# Fitting a two-helix minibinder to a DUF4783 protein

The target is a DUF4783 domain-containing protein from Bacteroidales. Its binding site lies mostly on beta strands, where hydrophobic side chains sit among polar and charged ones. A 70-residue minibinder lays two helices across this surface.

Target sequence: MYNFLKITCLLLPLLVCGRLSAQSQNPERLDVFTPISKYIVSGDAECLSAWFDENLDLSVIAQEGNASRNQAKRIIKAFFSSYTPRDFTITHTAEKANMKYALGNLSAGGENFTVTIFITTKGDGYKIQQFKIEKM

Starting binder: DRERRRIIIKALIRAYRSLARFLRRKAEEFEESSDPGDREERRRFVRNAREILEEFRKFIRREEERFRRE

This is the structural model for those sequences.
């Protein structure tokens, strides 16, 4: 029977897992685009919008303009409802001082989109200042 | 295929122009102040924005060259 005898055998894997966890925790500093990418591909407008500034430059399929965080959340939620994300891949990033941008390819609802994300440091952390989804 | 590559490059150029316009607008917000501290902050912002845009331009040129070779 493979009951609690595996606990003793798991001590060795736990040591290995501890090293793997340390290597996973030997981080590059948290890359802000990693969590943002997860929220995009999962269609999580709520968590994504937590990265929005109070107001941002938003563009979603020809709907363009300045939007509040809550307005942007609603627009992005409607987009994810209409175009279910399948894959999102960052193709380019750059940073200088407090500025970061990323370009990515989004496959959603059988269509392909270019996503551009511009972030700056503001107050307590990074905030998205421009977010653009454009049909390819 | 060639059409897909053309679409990608056009999208990158539009993204570049959109970012450049946004950064110009933000730089103009500093110009409404005569405070010396704001002037120095504006100079840093413009310098950093110029560098980010140059990196973006370099990326677009690399993609154009890569697609030409294909």
């Amino acid at each position: 029977m493979y009951n609690f005898l595996k606990i003793t055998c798991l001590l060795l894997p736990l040591l290995v897992c501890g090293r793997l966890s340390a290597q996973s925790q030997n981080p590059e500093r948290l890359d802000v685009f990693t969590p943002i990418s997860k929220y995009i591909v999962s269609g999580d407008a709520e968590c994504l919008s937590a990265w929005f500034d109070e107001n941002l430059d938003l563009s979603v399929i020809a709907q363009e303009g300045n939007a509040s965080r809550n307005q942007a959340k609603r627009i992005i939620k409607a987009f994810f409802s209409s175009y279910t994300p399948r894959d999102f891949t960052i193709t380019h990033t750059a940073e200088k001082a407090n500025m970061k941008y990323a370009l990515g390819n989004l496959s959603a609802g059988g269509e392909n989109f270019t996503v551009t994300i511009f972030i700056t440091t503001k107050g307590d952390g990074y905030k998205i200042q421009q977010f653009k989804i454009e049909k390819m | 295929d060639r059409e897909r590559r053309r679409i990608i490059i056009k999208a990158l150029i539009r993204a570049y122009r959109s970012l450049a316009r946004f950064l110009r607008r933000k730089a103009e917000e500093f110009e409404e102040s005569s405070d010396p501290g704001d002037r120095e902050e504006r100079r840093r912002f413009v310098r950093n924005a110029r560098e980010i845009l140059e990196e973006f331009r370099k990326f677009i040129r690399r993609e154009e060259e890569r697609f030409r070779r294909e």

Every structure and binding outcome here is a computed prediction, with no experimental measurement behind it.

Each design makes two edits to the best design so far, initially the starting binder, and is compared with it. Edited residues always belong to the binder, and the residues they touch belong to the target.

## The middle of helix 1 and its surroundings

Problem 1: On helix 1, Ser18 hydrogen-bonds to target Gln130 and touches Lys132, while Phe22 rests against Asp57, Phe118, Gln129 and Gln130. Do asparagine in place of Ser18 and isoleucine in place of Phe22 make this a weaker binder?

Solution: Yes, far weaker in the prediction, with no reliable bound arrangement. Branched isoleucine may be a poor substitute for a broad, flat ring, though either edit could be responsible.

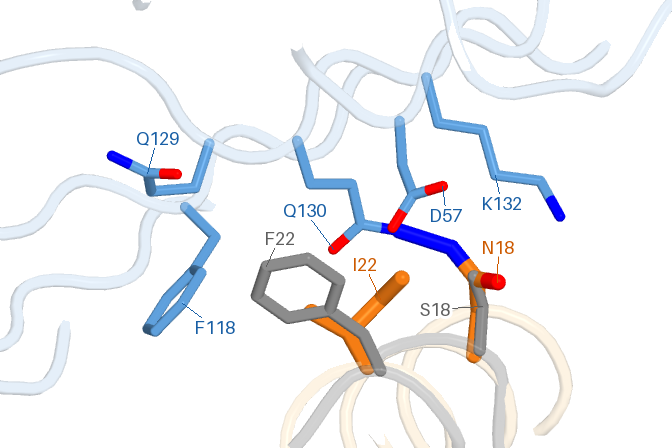
Isoleucine in place of Phe22 and asparagine in place of Ser18, with old side chains gray, new ones orange, and target Asp57, Phe118, Gln129, Gln130 and Lys132 blue. The close-ups each come from a single predicted structure, whose polar contacts are dashed; only those that persist from model to model count as bonds in the text.

Problem 2: Ser18 bonds twice to target Gln130, and Phe56 on helix 2 contacts Tyr101 and Leu103. Do leucine in place of Ser18 and aspartate in place of Phe56 render the binder less effective?

Solution: No, it is predicted to be about equally effective. Leu18 keeps the backbone hydrogen bond to Gln130 and reaches Glu134. Asp56 touches only Tyr101, and binder Arg25 loses its salt bridge to target Asp57. Leucine's new packing may offset the losses.

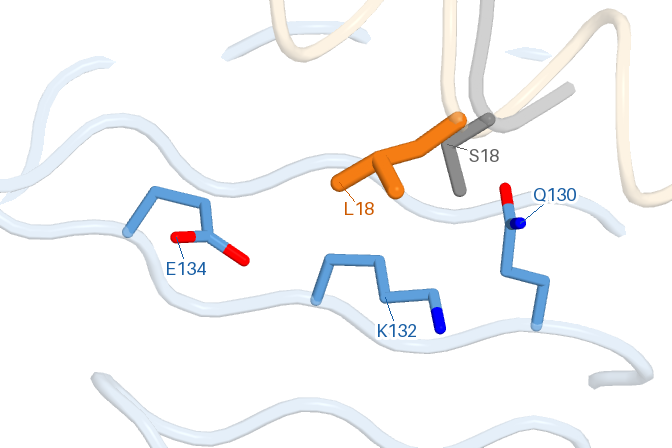
Leucine in place of Ser18, beside target Gln130, Lys132 and Glu134.

Problem 3: Ala11 on helix 1 grazes target Thr114, and Phe45 on helix 2 leans on Met99. What happens to binding with tyrosine in place of Ala11 and isoleucine in place of Phe45?

Solution: Predicted binding gets much weaker. Tyr11 reaches Thr114, Glu134 and the Lys135 backbone, but Ile45 finds no lasting partner. The binder shifts, pulling its Phe22 and Leu23 off target Phe118. Tyrosine's bulk, the lost Met99 contact, or both may unseat it.

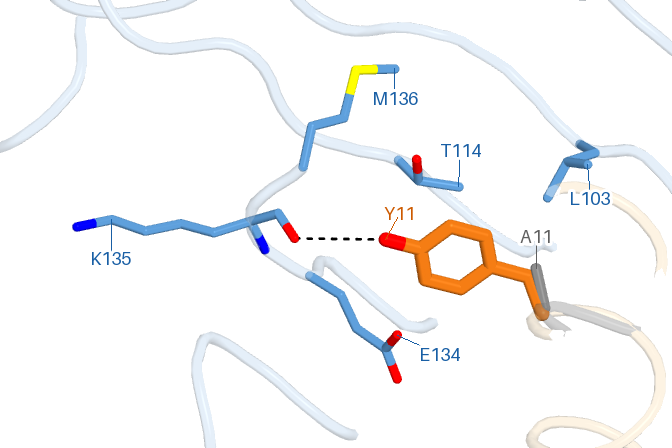
Tyrosine in place of Ala11 near target Thr114, Glu134 and Lys135, with the old binder laid onto the new pose.

Problem 4: Arg14 on helix 1 forms a salt bridge with target Glu134, and Phe22 covers the patch around Phe118. What's the binding verdict on tyrosine in place of Arg14 and lysine in place of Phe22?

Solution: Unfavorable: much weaker computed binding, and no dependable placement on the target. Giving up a charge pair and an aromatic contact together probably removes too much support from helix 1.

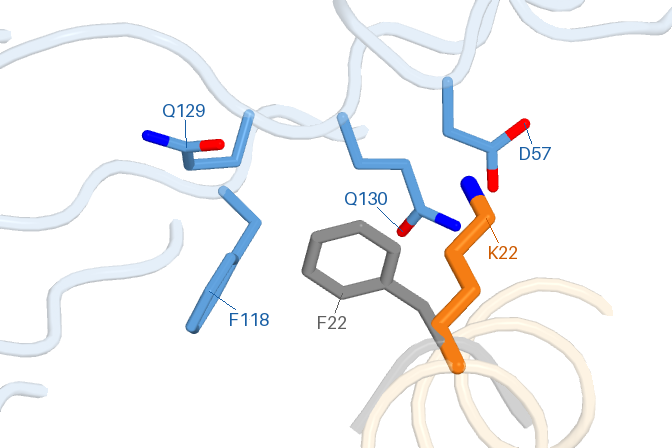
Lysine in place of Phe22, laid onto the earlier pose beside target Asp57, Phe118, Gln129 and Gln130.

## Around target Lys96

Problem 5: Leu19 on helix 1 sits against target Phe118, while Glu51 on helix 2 forms a salt bridge with Lys96. Do serine in place of Leu19 and arginine in place of Glu51 make the binder weaker?

Solution: Yes, it is predicted to be weaker. Ser19 hydrogen-bonds to Tyr101 but leaves Phe118, and Arg51 brings a positive charge close to positive Lys96. Lost hydrophobic packing and repulsion could both contribute.

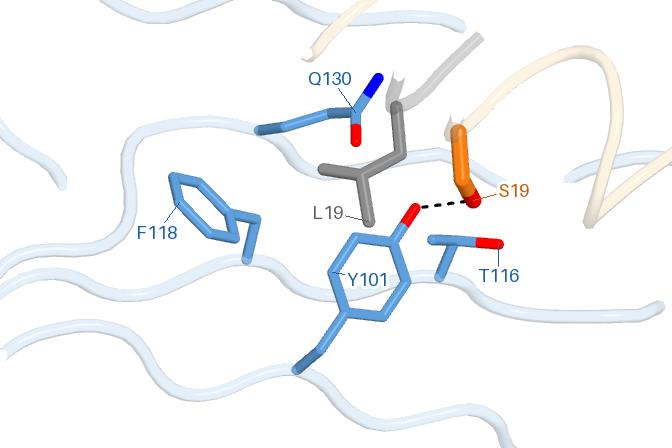
Serine in place of Leu19, with target Tyr101 and Phe118.

Problem 6: Ala11 lightly touches target Thr114, and Glu51 pairs with Lys96. Do arginine in place of Ala11 and lysine in place of Glu51 leave the binder less effective?

Solution: Yes, less effective in the model. Arg11 hydrogen-bonds to Asn105 and Thr114, but binder Ile7 loses target Met136. Lys51 still touches Lys96, without a salt bridge. As in the previous design, charge reversal is a plausible cost.

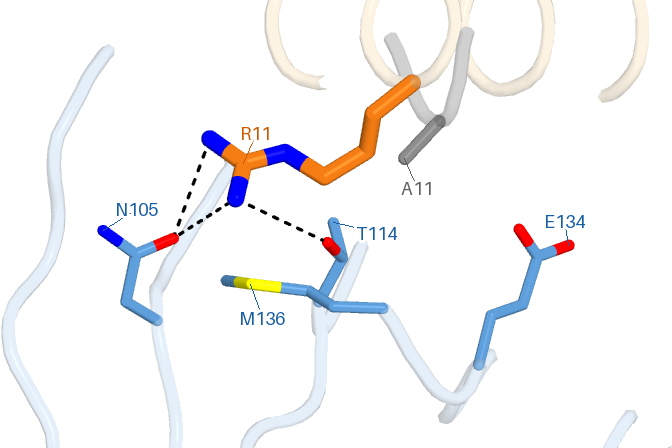
Arginine in place of Ala11, with target Asn105, Thr114 and Met136.

Problem 7: Arg14 pairs with target Glu134, and Asn48 on helix 2 touches Lys96 and Met99. What happens if we go with methionine in place of Arg14 and glutamine in place of Asn48?

Solution: Modelled binding gets weaker. Met14 has no consistent partner, Gln48 contacts Ala97 and Met99, and binder Glu51 loses its bridge to target Lys96. Losing a charge pair on each helix may explain the decline.

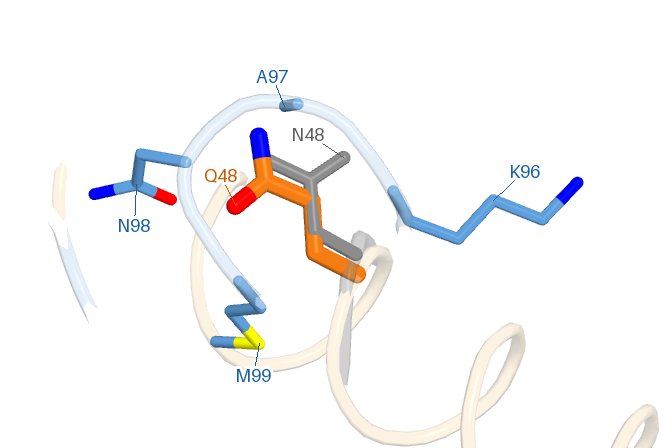
Glutamine in place of Asn48, beside target Lys96, Ala97 and Met99.

Problem 8: Glu51 pairs with target Lys96, while its neighbor Ile52 nestles among target Ala94, Glu95, Lys96, Met99 and Tyr101. What's the verdict on aspartate in place of Glu51 and lysine in place of Ile52?

Solution: Unfavorable: far weaker predicted binding, with no trustworthy pose. Lysine probably pays heavily to shed water in such an enclosed spot, and the shorter aspartate may reach Lys96 less easily.

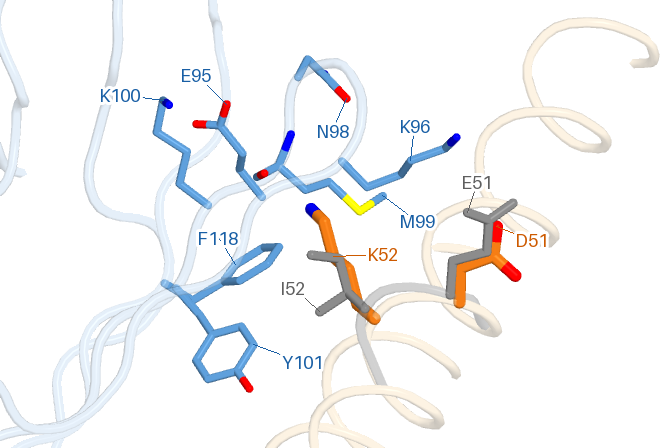
Lysine in place of Ile52 and aspartate in place of Glu51, laid onto the earlier pose near target Lys96, Met99 and Tyr101.

## Along helix 1, from target Met136 to Asp57

Problem 9: Ile7, early in helix 1, touches target Met136, and Phe22 meets Asp57, Phe118, Gln129 and Gln130. Do phenylalanine in place of Ile7 and histidine in place of Phe22 make a weaker binder?

Solution: Yes, a far weaker one by prediction. Phe7 contacts Lys135 and Met136, and the binder shifts. His22 touches Asp57 and bonds to the Gln129 backbone but misses Phe118, while helix 2 also loses contacts. The shift may be the cost, though this pair cannot show which edit causes it.

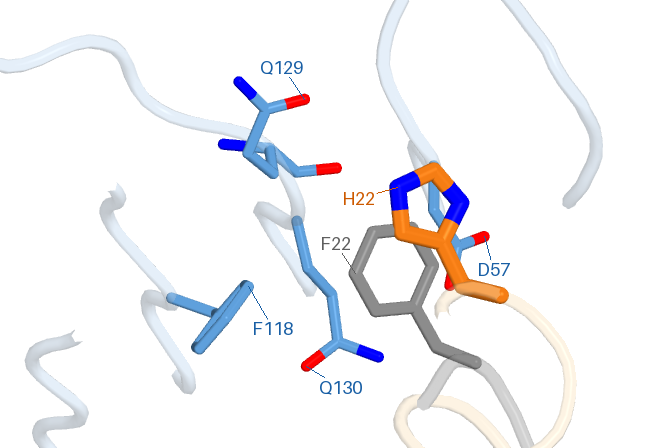
Histidine in place of Phe22, with target Asp57, Phe118, Gln129 and Gln130.

Problem 10: Ile8 on helix 1 has no regular target contact, while Arg14 bridges to Glu134. Do valine in place of Ile8 and asparagine in place of Arg14 render the binder less effective?

Solution: No, computed binding is about the same. Val8 just brushes Met136, and Asn14 hydrogen-bonds to Glu134, suggesting that a neutral polar partner can stand in for the salt bridge.

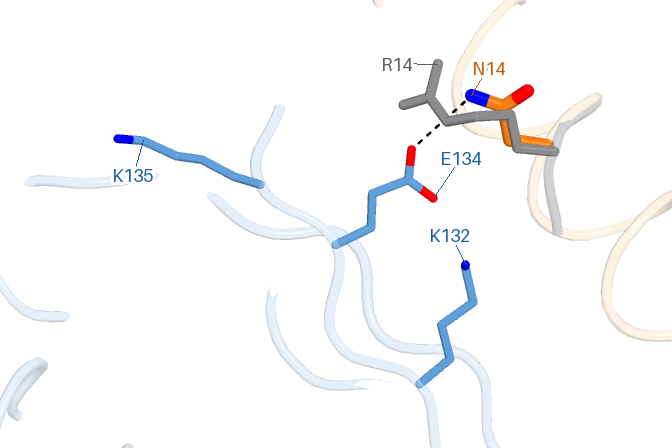
Asparagine in place of Arg14, near target Lys132, Glu134 and Lys135.

Problem 11: Ile8 lacks a steady partner, and Phe22 lies against target Asp57, Phe118, Gln129 and Gln130. What happens to binding with arginine in place of Ile8 and histidine in place of Phe22?

Solution: It is predicted to improve, and both edits carry forward into the best design so far. Arg8 hydrogen-bonds to Asn105. His22 bonds to Asp57 while keeping the other three contacts, and binder Glu55 gains bonds to target His92 and Tyr101. Histidine seems to suit this mixed patch by offering a ring with polar atoms. Its very different showing alongside binder Phe7 indicates that the accompanying edit matters.

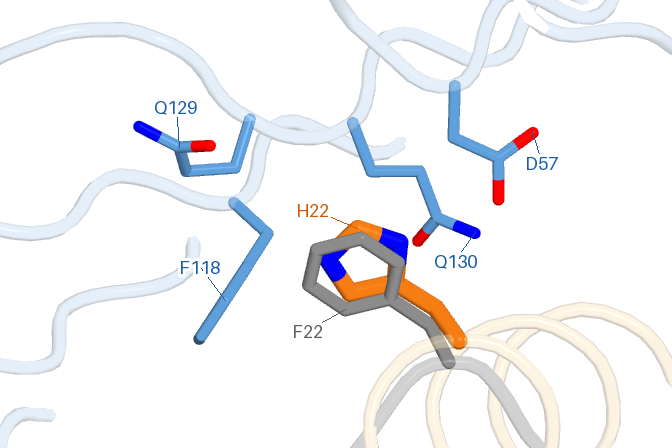
Histidine in place of Phe22, among target Asp57, Phe118, Gln129 and Gln130.

Problem 12: His22 now bonds to target Asp57 and rests on Phe118, while Phe59 on helix 2 touches His92 and Leu103. What's the verdict on threonine in place of both His22 and Phe59?

Solution: Unfavorable: binding is expected to be much weaker. Thr22 hydrogen-bonds to Asp57 and Gln130 but leaves Phe118, and Thr59 keeps only His92. Binder Arg8 and Glu55 each lose a hydrogen bond too. Small polar side chains apparently cannot replace the packing of two rings.

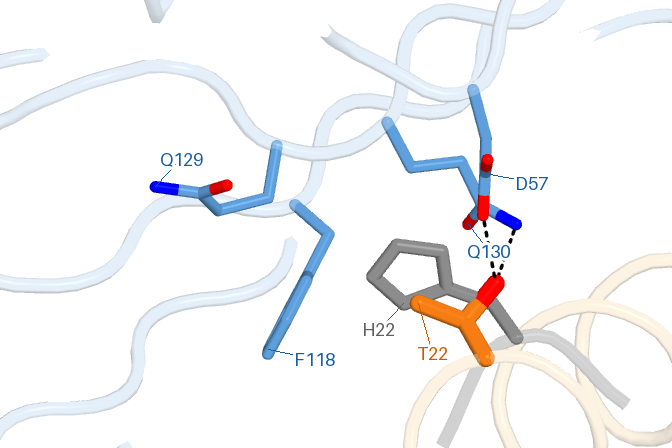
Threonine in place of His22, with target Asp57, Phe118 and Gln130.

## The central strands and the rim

Problem 13: Ala15 on helix 1 skims target Leu103 and Thr116, and Asn48 lies against Lys96 and Met99. Do valine in place of Ala15 and isoleucine in place of Asn48 make the binder weaker?

Solution: Yes, far weaker in the prediction, which offers no convincing complex to inspect. Valine may crowd a tight space, and both new residues branch near the backbone, which helices tend to disfavor.

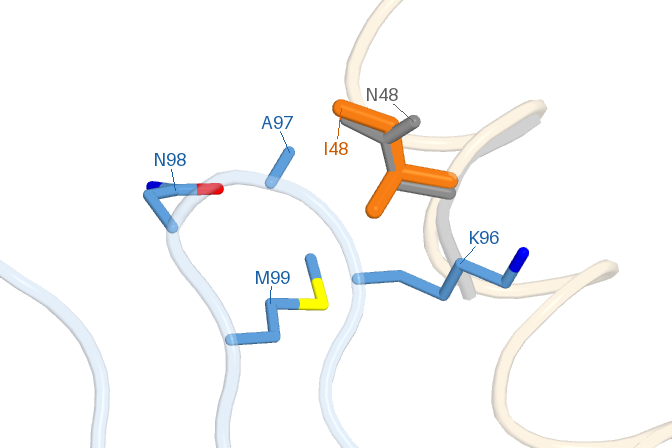
Isoleucine in place of Asn48, with target Lys96, Ala97 and Met99.

Problem 14: Ala11 only grazes target Thr114 and Glu134, while Ile52 contacts Glu95, Lys96, Met99 and Tyr101. Do serine in place of Ala11 and leucine in place of Ile52 render the binder less effective?

Solution: No, it is predicted to be more effective, and both edits join the best design so far. Ser11 hydrogen-bonds to Thr114 and touches Met136. Leu52 keeps isoleucine's partners, adding Ala94 and a backbone hydrogen bond with Tyr101. Binder Leu19 and Phe56 also gain interactions with that tyrosine, although Glu55 loses its hydrogen bonds. Together, these modest changes probably seat the helices more snugly.

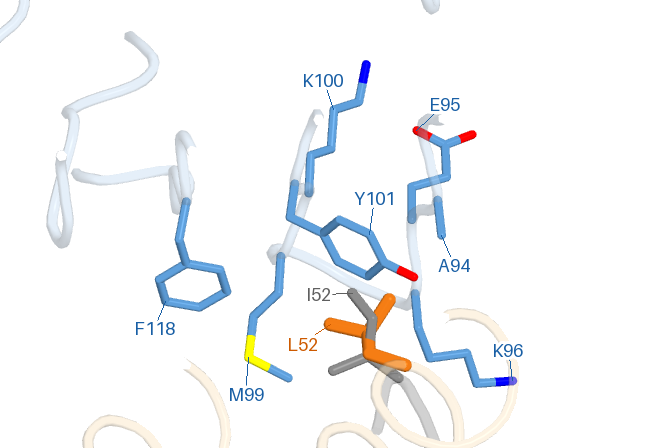
Leucine in place of Ile52, among target Ala94, Lys96, Met99 and Tyr101.

Problem 15: Ile7 touches target Met136, and Glu55 on helix 2 rests on Ala94. What happens if we go with arginine in place of Ile7 and aspartate in place of Glu55?

Solution: Very little; predicted binding is roughly unchanged, so neither edit is kept. Both contacts survive, and Asp55 adds hydrogen bonds to His92 and Tyr101. These gains may be cancelled as binder Leu52 loses its bond to target Tyr101 and binder Phe59 leaves target Thr91.

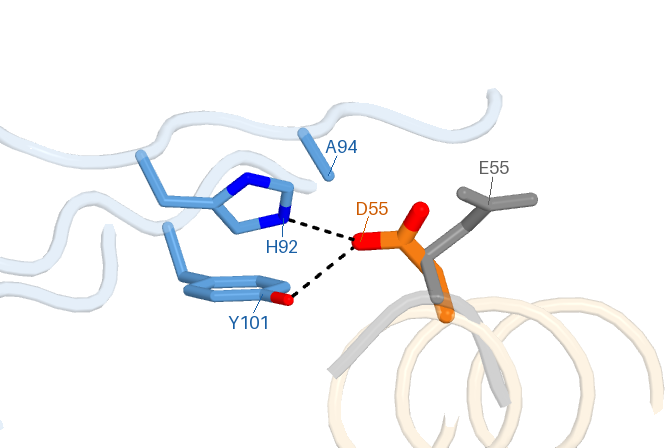
Aspartate in place of Glu55, beside target His92, Ala94 and Tyr101.

Problem 16: Leu19 contacts target Tyr101 and Phe118, while Glu54 on helix 2 has no persistent partner. What's the binding verdict on phenylalanine in place of Leu19 and alanine in place of Glu54?

Solution: Indifferent: no real change is predicted, and the edits are dropped. Phe19 meets the same two rings, and Ala54 remains uninvolved. Position 19 appears to accept either sizeable hydrophobic side chain.

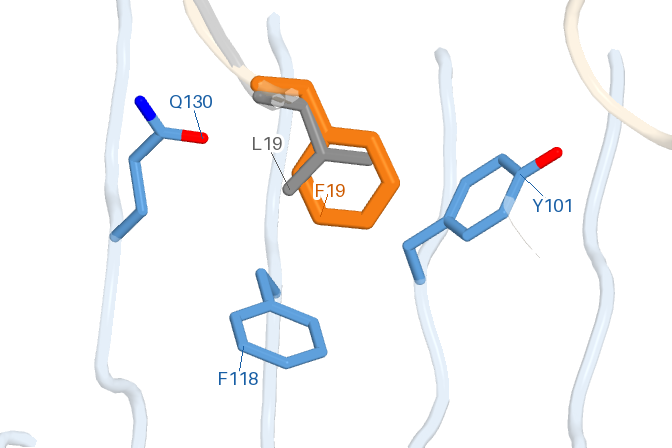
Phenylalanine in place of Leu19, with target Tyr101, Phe118 and Gln130.

Problem 17: Leu19 and Phe56 together cover target Tyr101, Leu103 and Phe118. Do aspartate in place of Leu19 and glutamate in place of Phe56 make this a weaker binder?

Solution: Yes, much weaker as modelled. Asp19 trades the aromatic patch for Gln130 and a salt bridge with Lys132, while binder Arg14 loses target Glu134. Glu56 still touches Tyr101 and Leu103. Two acids probably suit this oily surface poorly. An acid at 56 is tolerated in design 2, which casts more suspicion on Asp19 without isolating it.

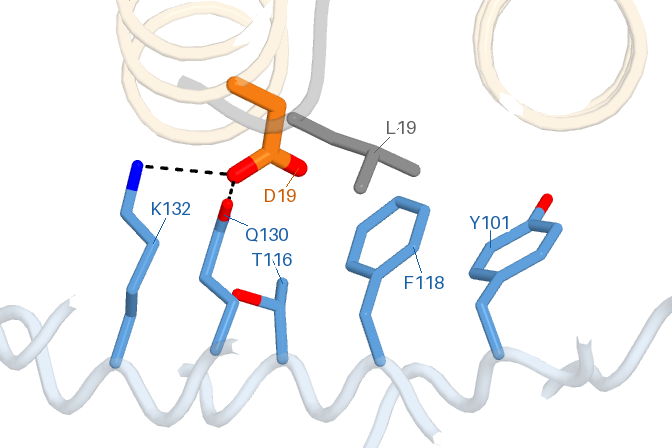
Aspartate in place of Leu19, near target Tyr101, Phe118, Gln130 and Lys132.

Problem 18: Arg25 on helix 1 forms a salt bridge with target Asp57, and Arg62 on helix 2 scarcely reaches His92. Do tyrosine in place of Arg25 and tryptophan in place of Arg62 leave the binder less effective?

Solution: No, it is computed to be about as effective, and neither edit is kept. Neither ring makes lasting contact with the target. The salt bridge seems dispensable, perhaps because binder His22 already engages target Asp57.

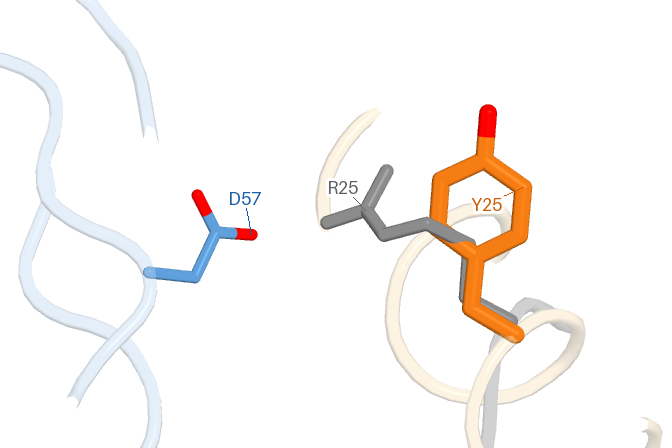
Tyrosine in place of Arg25, with target Asp57.

## What this target wants from a binder

The best overall is design 14, predicted to bind far better than the start. It carries arginine in place of Ile8, serine in place of Ala11, histidine in place of Phe22 and leucine in place of Ile52.

Final binder: DRERRRIRIKSLIRAYRSLARHLRRKAEEFEESSDPGDREERRRFVRNARELLEEFRKFIRREEERFRRE

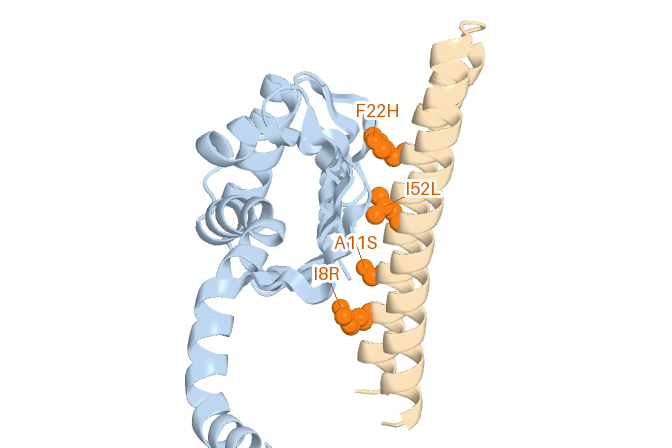
The final complex, with the target pale blue, the binder pale orange and side chains that differ from the start as orange spheres.

Because the edits come in pairs, preferences at single positions are inferences. At the center, the predictions favor hydrophobic cover for target Met99, Tyr101, Leu103 and Phe118. The binder supplies it with leucine or phenylalanine at 19 and leucine at 52, supported by Leu23, Phe45, Phe59 and the apparently more tolerant Phe56. Position 22 favors a ring, and histidine can also bond to target Asp57.

Around that center, the predictions favor matched polar partners: a small hydroxyl side chain at binder position 11 for target Thr114, a hydrogen-bond donor at 14 for target Glu134, and glutamate at 51 for target Lys96. Binder positions 25, 54 and 62 look more forgiving.

Designs predicted to bind worse suggest what to avoid in the binder: small polar or acidic residues at 19, positive charge at 51 or 52, loss of the ring at 22, much more bulk at 11, and possibly larger side chains at 15 or 48. New hydrogen bonds do not appear to make up for lost packing against target Phe118.